Edits to a minibinder against Pyrococcus furiosus Rad50

The target is the DNA double-strand break repair Rad50 ATPase from Pyrococcus furiosus.

Target sequence: MENLRQLKEKLGDKSPEDIKKLLEELETKKTTIEEERNEITQRIGELKNKIGDLKTAIEELKKAKGKCPVCGRELTDEHREELLSKYHLDLNNSKNTLAKLIDRKSELERELRRIDMEIKRLTPLLTVAEQIRSIEEELN

Starting binder sequence: SSSSSSKSSKKAKKKAKLAIIRANLAIIDDLNDIQDILLDLLDDDDDDDDDDEEARATLRGSMFTINQIPQIIQMAMQLL

Predicted structure:
Amino acid sequence: MENLRQLKEKLGDKSPEDIKKLLEELETKKTTIEEERNEITQRIGELKNKIGDLKTAIEELKKAKGKCPVCGRELTDEHREELLSKYHLDLNNSKNTLAKLIDRKSELERELRRIDMEIKRLTPLLTVAEQIRSIEEELN
Amino acid sequence: SSSSSSKSSKKAKKKAKLAIIRANLAIIDDLNDIQDILLDLLDDDDDDDDDDEEARATLRGSMFTINQIPQIIQMAMQLL
Repeated sequence: MENLRQLKEKLGDKSPEDIKKLLEELETKKTTIEEERNEITQRIGELKNKIGDLKTAIEELKKAKGKCPVCGRELTDEHREELLSKYHLDLNNSKNTLAKLIDRKSELERELRRIDMEIKRLTPLLTVAEQIRSIEEELN
Repeated sequence: SSSSSSKSSKKAKKKAKLAIIRANLAIIDDLNDIQDILLDLLDDDDDDDDDDEEARATLRGSMFTINQIPQIIQMAMQLL
């Protein structure tokens, strides 16, 4: 634990009110980021499920003979290749979206760690600022 | 130029178009495999990303490049 002199040097001229305001702002920001992170986590799960379904549909279409498994009509080579092209494009786009969501989730998790570190830094400084305020009030 | 074998020429053009589509689908399959590798790297639960920002920027660049290729291929196939 840092001694009082070291904490006073780090405190500078900040008042208890200044530090409380900073801590409140950090907690509000933390809540907002946690909400976005949780929404993204849900979207990632849904998108992984969609990707799995698309992979299954592509494999079934590759193996299909006679009838189209999607529409029930006779499956020509041209119809098969056209549907495969559309499914592959949707699969690729879904994987790109998934990559963006994973990257965004990582960014939010890094920001949450930065916020937690700042809260840990400011909390003992608030205690020091309150102690200084109390001493100054006793001298006056 | 006159053509007296229009059925044979249409079959040859349709066969060539299908060959192009099949080749493009093979490219898309390879891109799917590359995307799976990139997604596994991005979805690493052990990532402390503050020290790996350059690596993640490289992965983002690769994903952007791969994303453009399927759109170009689909547009080209619609012109067939």

All structures described here, and every gain, loss or lack of change in binding, are computational estimates rather than measurements.

The first step changes asparagine 67 to aspartate in the binder's second helix. Predicted binding strength is lower than for the starting design, which remains the baseline. Neither sequence can be placed reliably on the target, so contacts cannot explain the cost of the added negative charge.

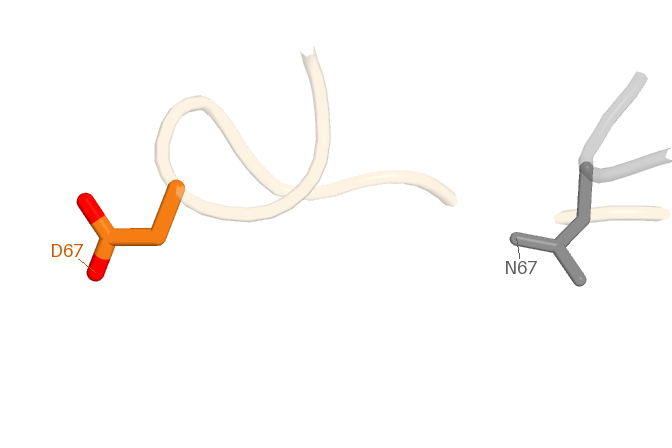
Asparagine 67 to aspartate, with no target residue near enough to draw; close-ups show old side chains in gray, new ones in orange and target residues in blue. Each close-up shows one of several predicted models, with close polar atoms joined by dashes; the text counts only contacts that most of the models share.

The next step changes asparagine 32 to phenylalanine in the first helix and aspartate 46 to asparagine in the loop. These edits make the binder a far better predicted partner, and both enter the baseline. A defined binding mode appears, with Phe32 resting against target His88, Leu91, Asn92 and Lys95 and its backbone hydrogen bonding to Lys95. Asn46 makes no lasting contact. The aromatic ring plausibly anchors the helix on the nonpolar parts of these side chains, although neither edit is tested alone.

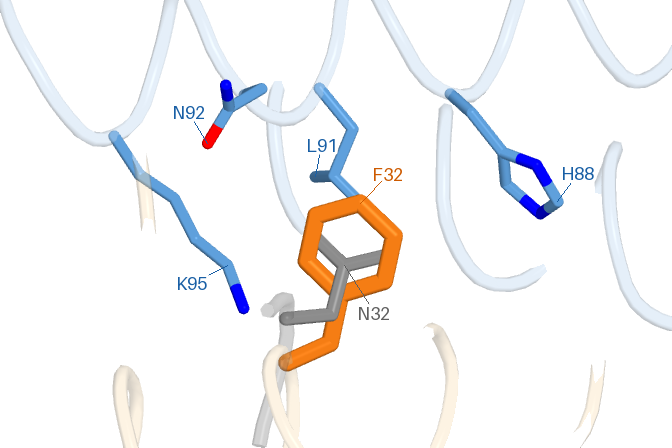
Asparagine 32 to phenylalanine, with target His88, Leu91, Asn92 and Lys95.

If aspartate 43 to tyrosine in the first helix and aspartate 48 to alanine in the loop go ahead, the baseline is expected to remain much the better binder. In the baseline, Asp43 forms a salt bridge with target Lys48 and touches Ile102, while Asp48 pairs with target Arg110. The variant has no dependable placement, perhaps because neither replacement can balance a positive charge.

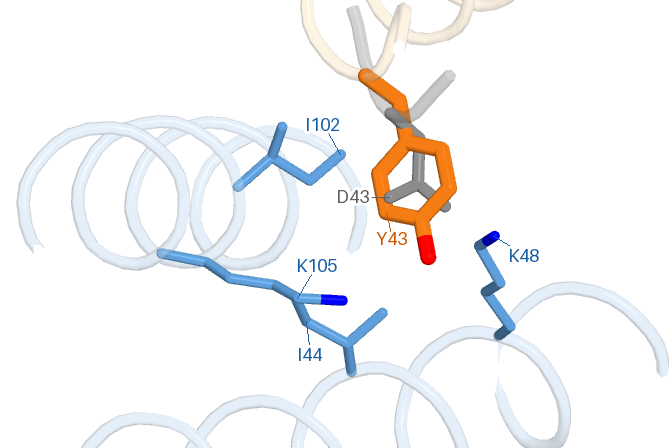
Aspartate 43 to tyrosine, with target Ile44, Lys48, Ile102 and Lys105.

Binding strength for the proline 70 to tyrosine variant, edited in the second helix, is predicted to be lower than for the baseline. Pro70 only grazes target Ser85, whereas Tyr70 lies against Ser85, His88 and Leu89 and hydrogen bonds to His88. Binder Lys14 and Asp47 also gain salt bridges to target Glu78 and Arg113. These added contacts do not explain the decline, and proline is retained.

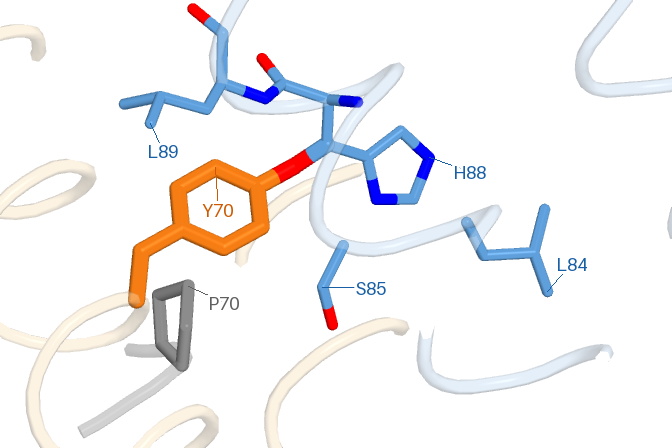
Proline 70 to tyrosine, with target Leu84, Ser85, His88 and Leu89.

Changing phenylalanine 32 to threonine and glutamine 35 to tyrosine, both in the first helix, makes predicted binding far worse, and the edits are dropped. Phe32 covers the patch around target Leu91, and Gln35 hydrogen bonds to target Asn92 while leaning on Lys95. No reliable complex emerges for the variant. Threonine is probably too small to replace the ring, and tyrosine may be too bulky to stand in for the amide.

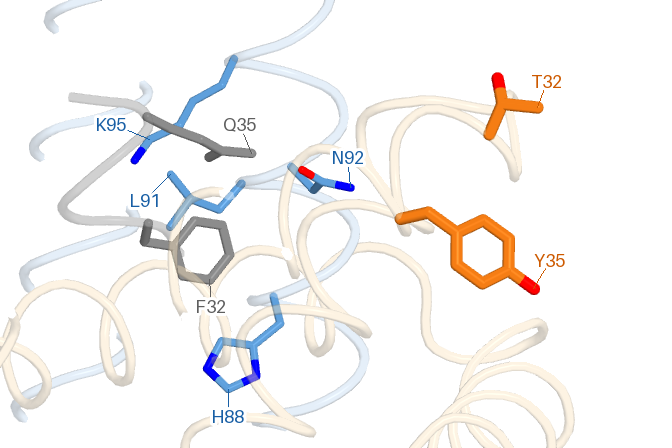
Phenylalanine 32 to threonine and glutamine 35 to tyrosine, overlaid on the earlier pose, with target His88, Leu91, Asn92 and Lys95.

With aspartate 29 to glutamate and aspartate 43 to glutamate in the first helix, the baseline is expected to stay far ahead. The aspartates pair with target Lys62 and Lys48, respectively. Both charges are conserved, yet the variant cannot be positioned with confidence. Side-chain length may therefore matter at one of these sites, but this step cannot say which.

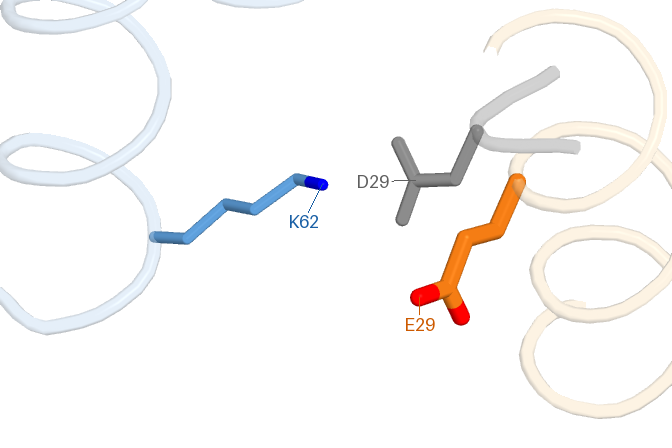
Aspartate 29 to glutamate, overlaid on the earlier pose, with target Lys62.

Computed binding strength for the variant combining methionine 63 to asparagine and isoleucine 66 to glutamine is far below the baseline, which stands. In the second helix, Met63 lies across target Asn92, Lys95 and Asn96, with a backbone hydrogen bond to Asn92, and Ile66 also contacts Asn92. The defined binding mode disappears, suggesting that this face needs nonpolar bulk even where the target's side chains have polar tips.

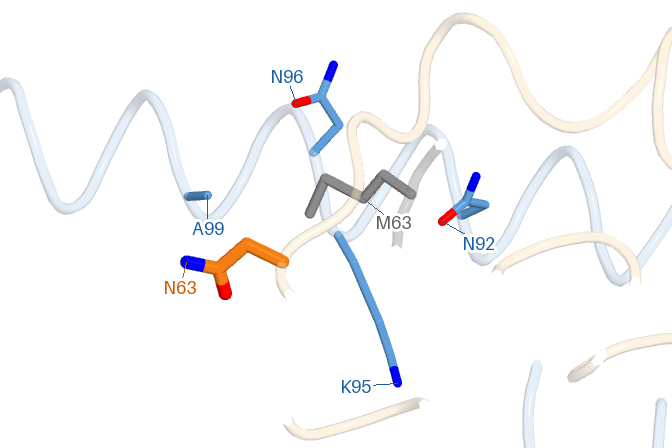
Methionine 63 to asparagine, overlaid on the earlier pose, with target Asn92, Lys95, Asn96 and Ala99.

Isoleucine 28 to threonine in the first helix, with proline 70 to alanine in the second, makes the modelled binding far worse. Ile28 sits against target His88, and Pro70 brushes Ser85. The variant has no trustworthy placement and is discarded. A smaller, more polar residue beside His88 is a plausible cause, though the alanine may contribute.

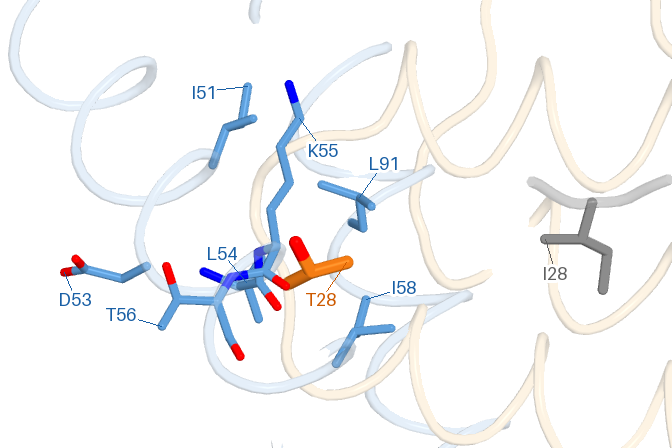
Isoleucine 28 to threonine, overlaid on the earlier pose, with target Ile51, Asp53, Leu54, Lys55, Thr56, Ile58 and Leu91.

If leucine 25 to lysine and aspartate 29 to alanine are made in the first helix, the baseline is predicted to remain the better binder by a wide margin. Leu25 lightly touches target His88, and Asp29 pairs with target Lys62. The variant's position is unresolved. Removing an acid and adding a base probably suits this lysine-bearing surface poorly.

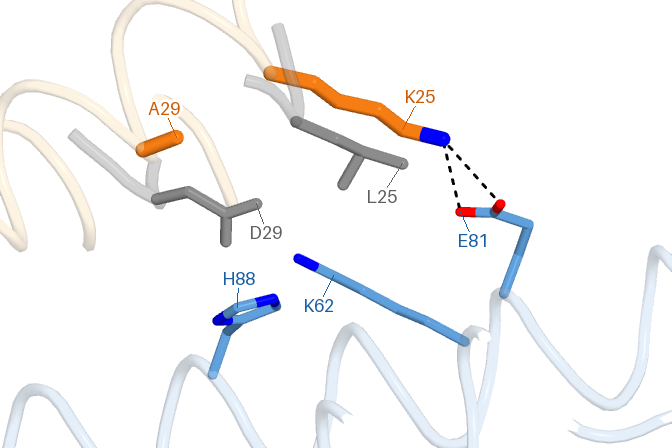
Leucine 25 to lysine and aspartate 29 to alanine, with target Lys62, Glu81 and His88.

Predicted binding strength for the aspartate 36 to phenylalanine variant is far lower than for the baseline, so aspartate stays. From the first helix, Asp36 bridges target Lys55 and Lys95, and without it no convincing complex is obtained. This single edit suggests that the site needs a negative charge between the lysines, which an aromatic ring cannot supply.

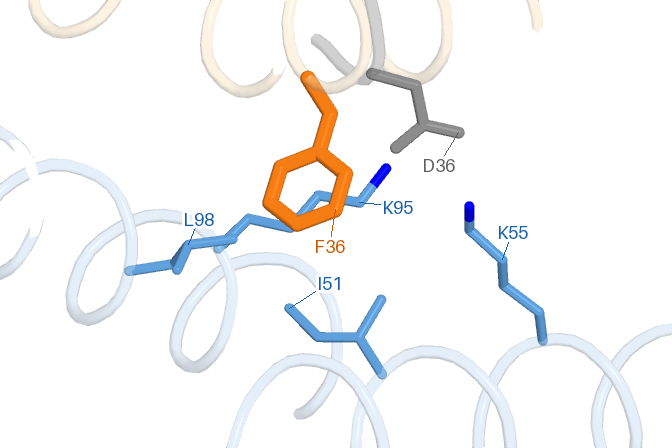
Aspartate 36 to phenylalanine, overlaid on the earlier pose, with target Ile51, Lys55, Lys95 and Leu98.

Proline 70 to isoleucine and methionine 77 to isoleucine, both in the second helix, make the binder better in prediction, and the variant becomes the baseline. Pro70 and Met77 only skim target Ser85 and Glu81, respectively. The binder now shifts so that Ile70 meets target Asn92 and Ile77 skims Ser85. Binder Arg22 gains salt bridges to target Asp77 and Glu81, and Leu25 settles against His88. In exchange, binder Asp48 loses target Arg110, and Met63 loses Asn92. Replacing proline may regularize the helix, but tyrosine at this position did not help, so the gain more likely depends on the particular fit of one or both isoleucines.

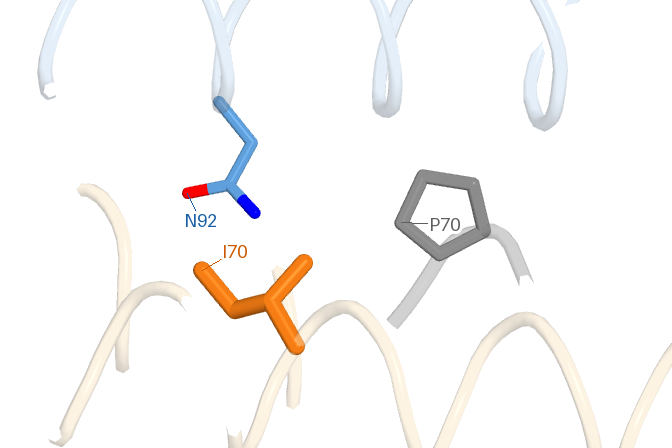
Proline 70 to isoleucine, with the old binder overlaid on the new pose and target Asn92 drawn.

If aspartate 50 to glutamate goes ahead in the second helix, the baseline is expected to be roughly matched, and it is kept. Asp50 has only a glancing contact with target Arg110, and Glu50 has no persistent partner. The salt bridges of binder Arg22 and the hydrogen bond from Asp29 to target His88 also vanish, so these may be dispensable in this setting.

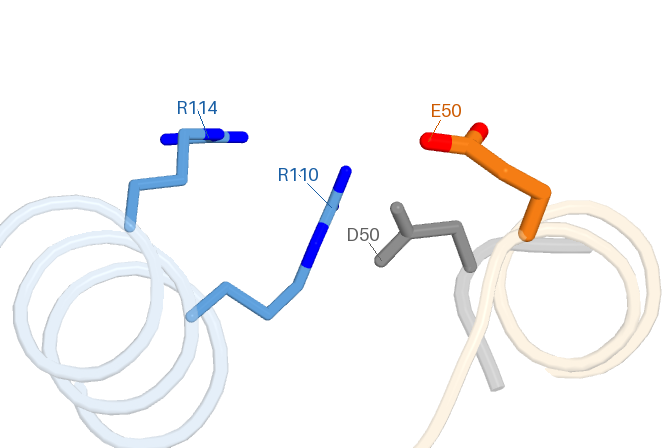
Aspartate 50 to glutamate, with target Arg110 and Arg114.

Binding strength for the variant with leucine 18 to isoleucine and aspartate 29 to phenylalanine is computed to be far lower than for the baseline, which is unchanged. In the first helix, Leu18 contacts target Glu78, but Ile18 does not hold that contact. Phe29 lies against target His88, giving up the aspartate's hydrogen bond to it and the salt bridge to Lys62. Binder Arg22 and Leu25 lose their partners too. Every variant replacing Asp29 fares badly, which points to a need for a short acid there, although each carries a second edit.

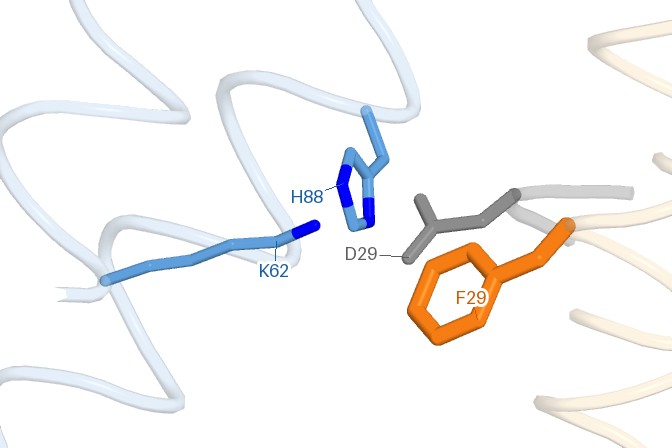
Aspartate 29 to phenylalanine, with target Lys62 and His88.

Arginine 60 to methionine, in the second helix, makes the binder a better predicted partner and is carried into the baseline. Arg60 touches target Asp103 and forms a salt bridge with it. Met60 gives up that bridge but spreads over target Ala99, Lys100 and Asp103. A flexible nonpolar chain probably suits the alanine methyl group and lysine stem, and it avoids placing a positive charge near Lys100.

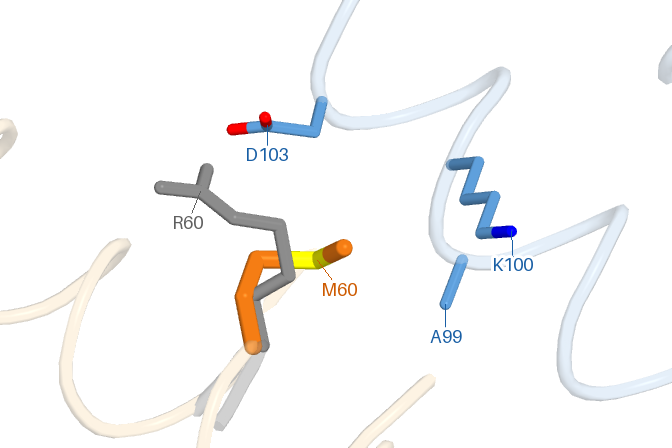
Arginine 60 to methionine, with target Ala99, Lys100 and Asp103.

With aspartate 47 to glycine in the loop, the variant is expected to bind about as well as the baseline, which is retained. Asp47 has no regular partner, while the Gly47 backbone hydrogen bonds to target Arg113. Added loop flexibility may offset this peripheral contact.

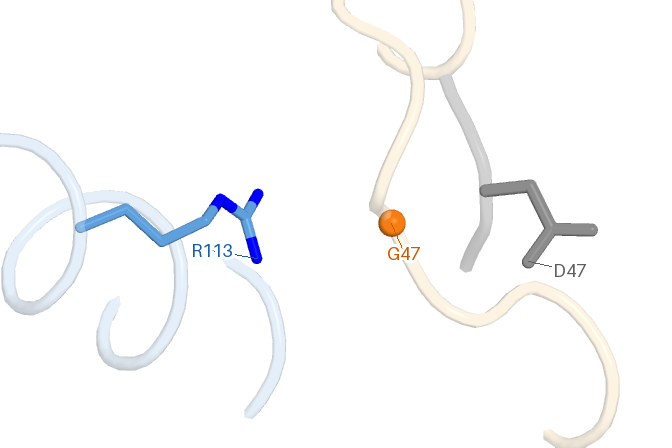
Aspartate 47 to glycine, with the old binder overlaid on the new pose and target Arg113 drawn.

Predicted binding strength for the variant with leucine 25 to alanine and aspartate 43 to glutamate, both in the first helix, is about level with the baseline, and neither edit is kept. Ala25 scarcely reaches target His88, which Leu25 contacts fully, while binder Leu18 gains contact with target Asp77. Glu43 preserves the salt bridge to target Lys48 and the contact with Ile102. This tolerance suggests that position 29 caused the loss in the earlier double glutamate variant, although the baseline has since changed.

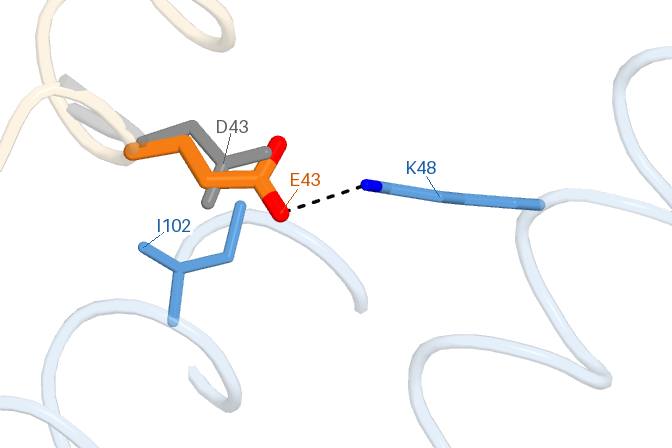
Aspartate 43 to glutamate, with target Lys48 and Ile102.

Glutamine 71 to glutamate, in the second helix, makes no appreciable difference to modelled binding and is not adopted. Both side chains merely brush target Asn92 and Asn93, and binder Leu25 picks up target Leu84. The new charge appears to sit too far toward the rim to matter.

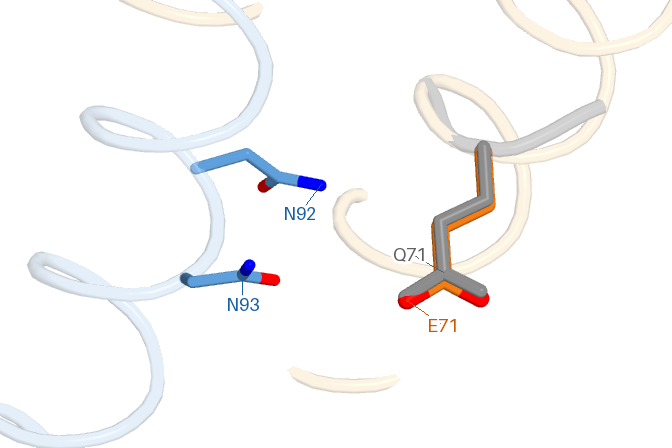
Glutamine 71 to glutamate, with target Asn92 and Asn93.

If lysine 14 to arginine and leucine 25 to alanine go ahead in the first helix, the baseline is predicted to remain far better. Either residue at position 14 only grazes target Glu78, but Ala25 loses hold of target His88. Binder Leu18 gains target Asp77, while Asp29 loses its hydrogen bond to His88 and Gln74 loses the Ser85 backbone and Leu89. The smaller side chain may loosen this region, yet it was tolerated alongside Glu43 and cannot take sole blame.

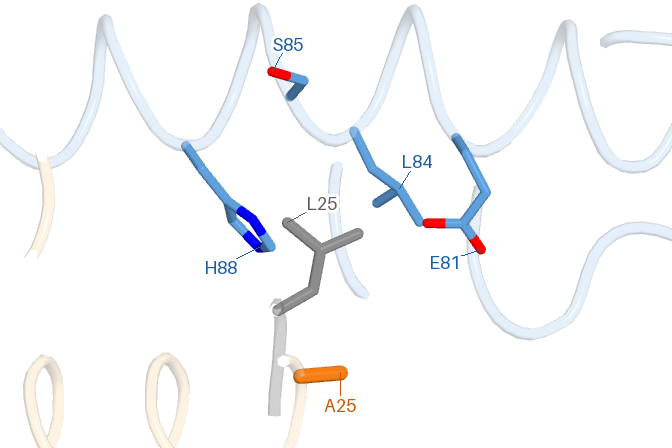
Leucine 25 to alanine, with target Glu81, Leu84, Ser85 and His88.

Computed binding strength for the variant with serine 8 to alanine and leucine 25 to alanine, again in the first helix, is far lower than for the baseline, which stands. Ser8 has no stable target contact, Leu25 rests on target His88, and the variant cannot be reliably placed. Ala25 may leave the interface sensitive to other edits, though the contacts do not explain why its companion matters so much.

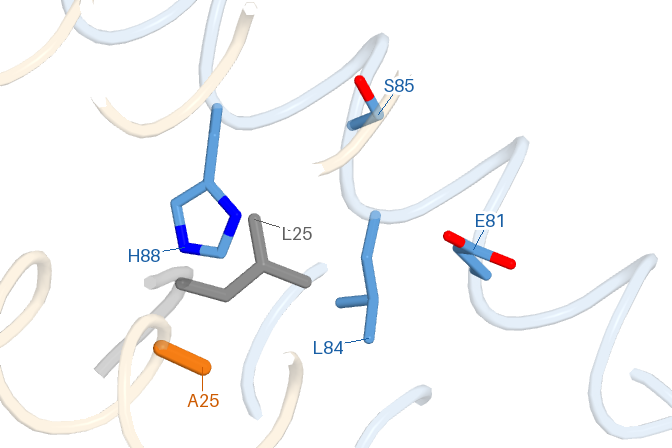
Leucine 25 to alanine, with target Glu81, Leu84, Ser85 and His88.

The best design overall carries Phe32, Asn46, Met60, Ile70 and Ile77. It is predicted to bind far better than the starting design, through a confidently modelled interface.

Final binder sequence: SSSSSSKSSKKAKKKAKLAIIRANLAIIDDLFDIQDILLDLLDDDNDDDDDDEEARATLMGSMFTINQIIQIIQMAIQLL

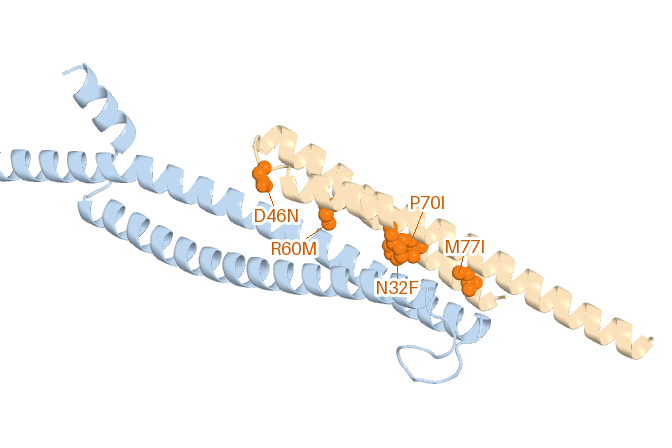
The final complex, with the target in pale blue, the binder in pale orange and side chains that differ from the start as orange spheres.

The predictions favor a binder that lays nonpolar side chains along the target's helical surface from His88 to Asp103. On the binder's first helix, this means an aromatic ring at position 32 against target His88, Leu91, Asn92 and Lys95, with Leu25 and Ile28 beside His88, and Leu39 and Leu42 near Ala99. On the second, it means methionines at 60 and 63 around target Ala99 and isoleucine at 70 against Asn92, the last supported only together with Ile77.

Around this core, the predictions favor acids facing the target's lysines: aspartate at 29 for Lys62, aspartate at 36 for Lys55 and Lys95, and aspartate or glutamate at 43 for Lys48. Binder Gln35, Asn67 and Gln74 supply hydrogen bonds to target Asn92 and the Ser85 backbone. Salt bridges from binder Arg22 to target Asp77 and Glu81, Glu53 to Arg110, and Arg56 to Asp103 complete the edges, although none is tested by a direct edit. Binder positions 47, 50 and 71 tolerate the edits tried. The changes to avoid are replacing the lysine-facing acids with uncharged residues, making the nonpolar core smaller or more polar, and adding bulk simply to gain contacts, as with tyrosine at 70.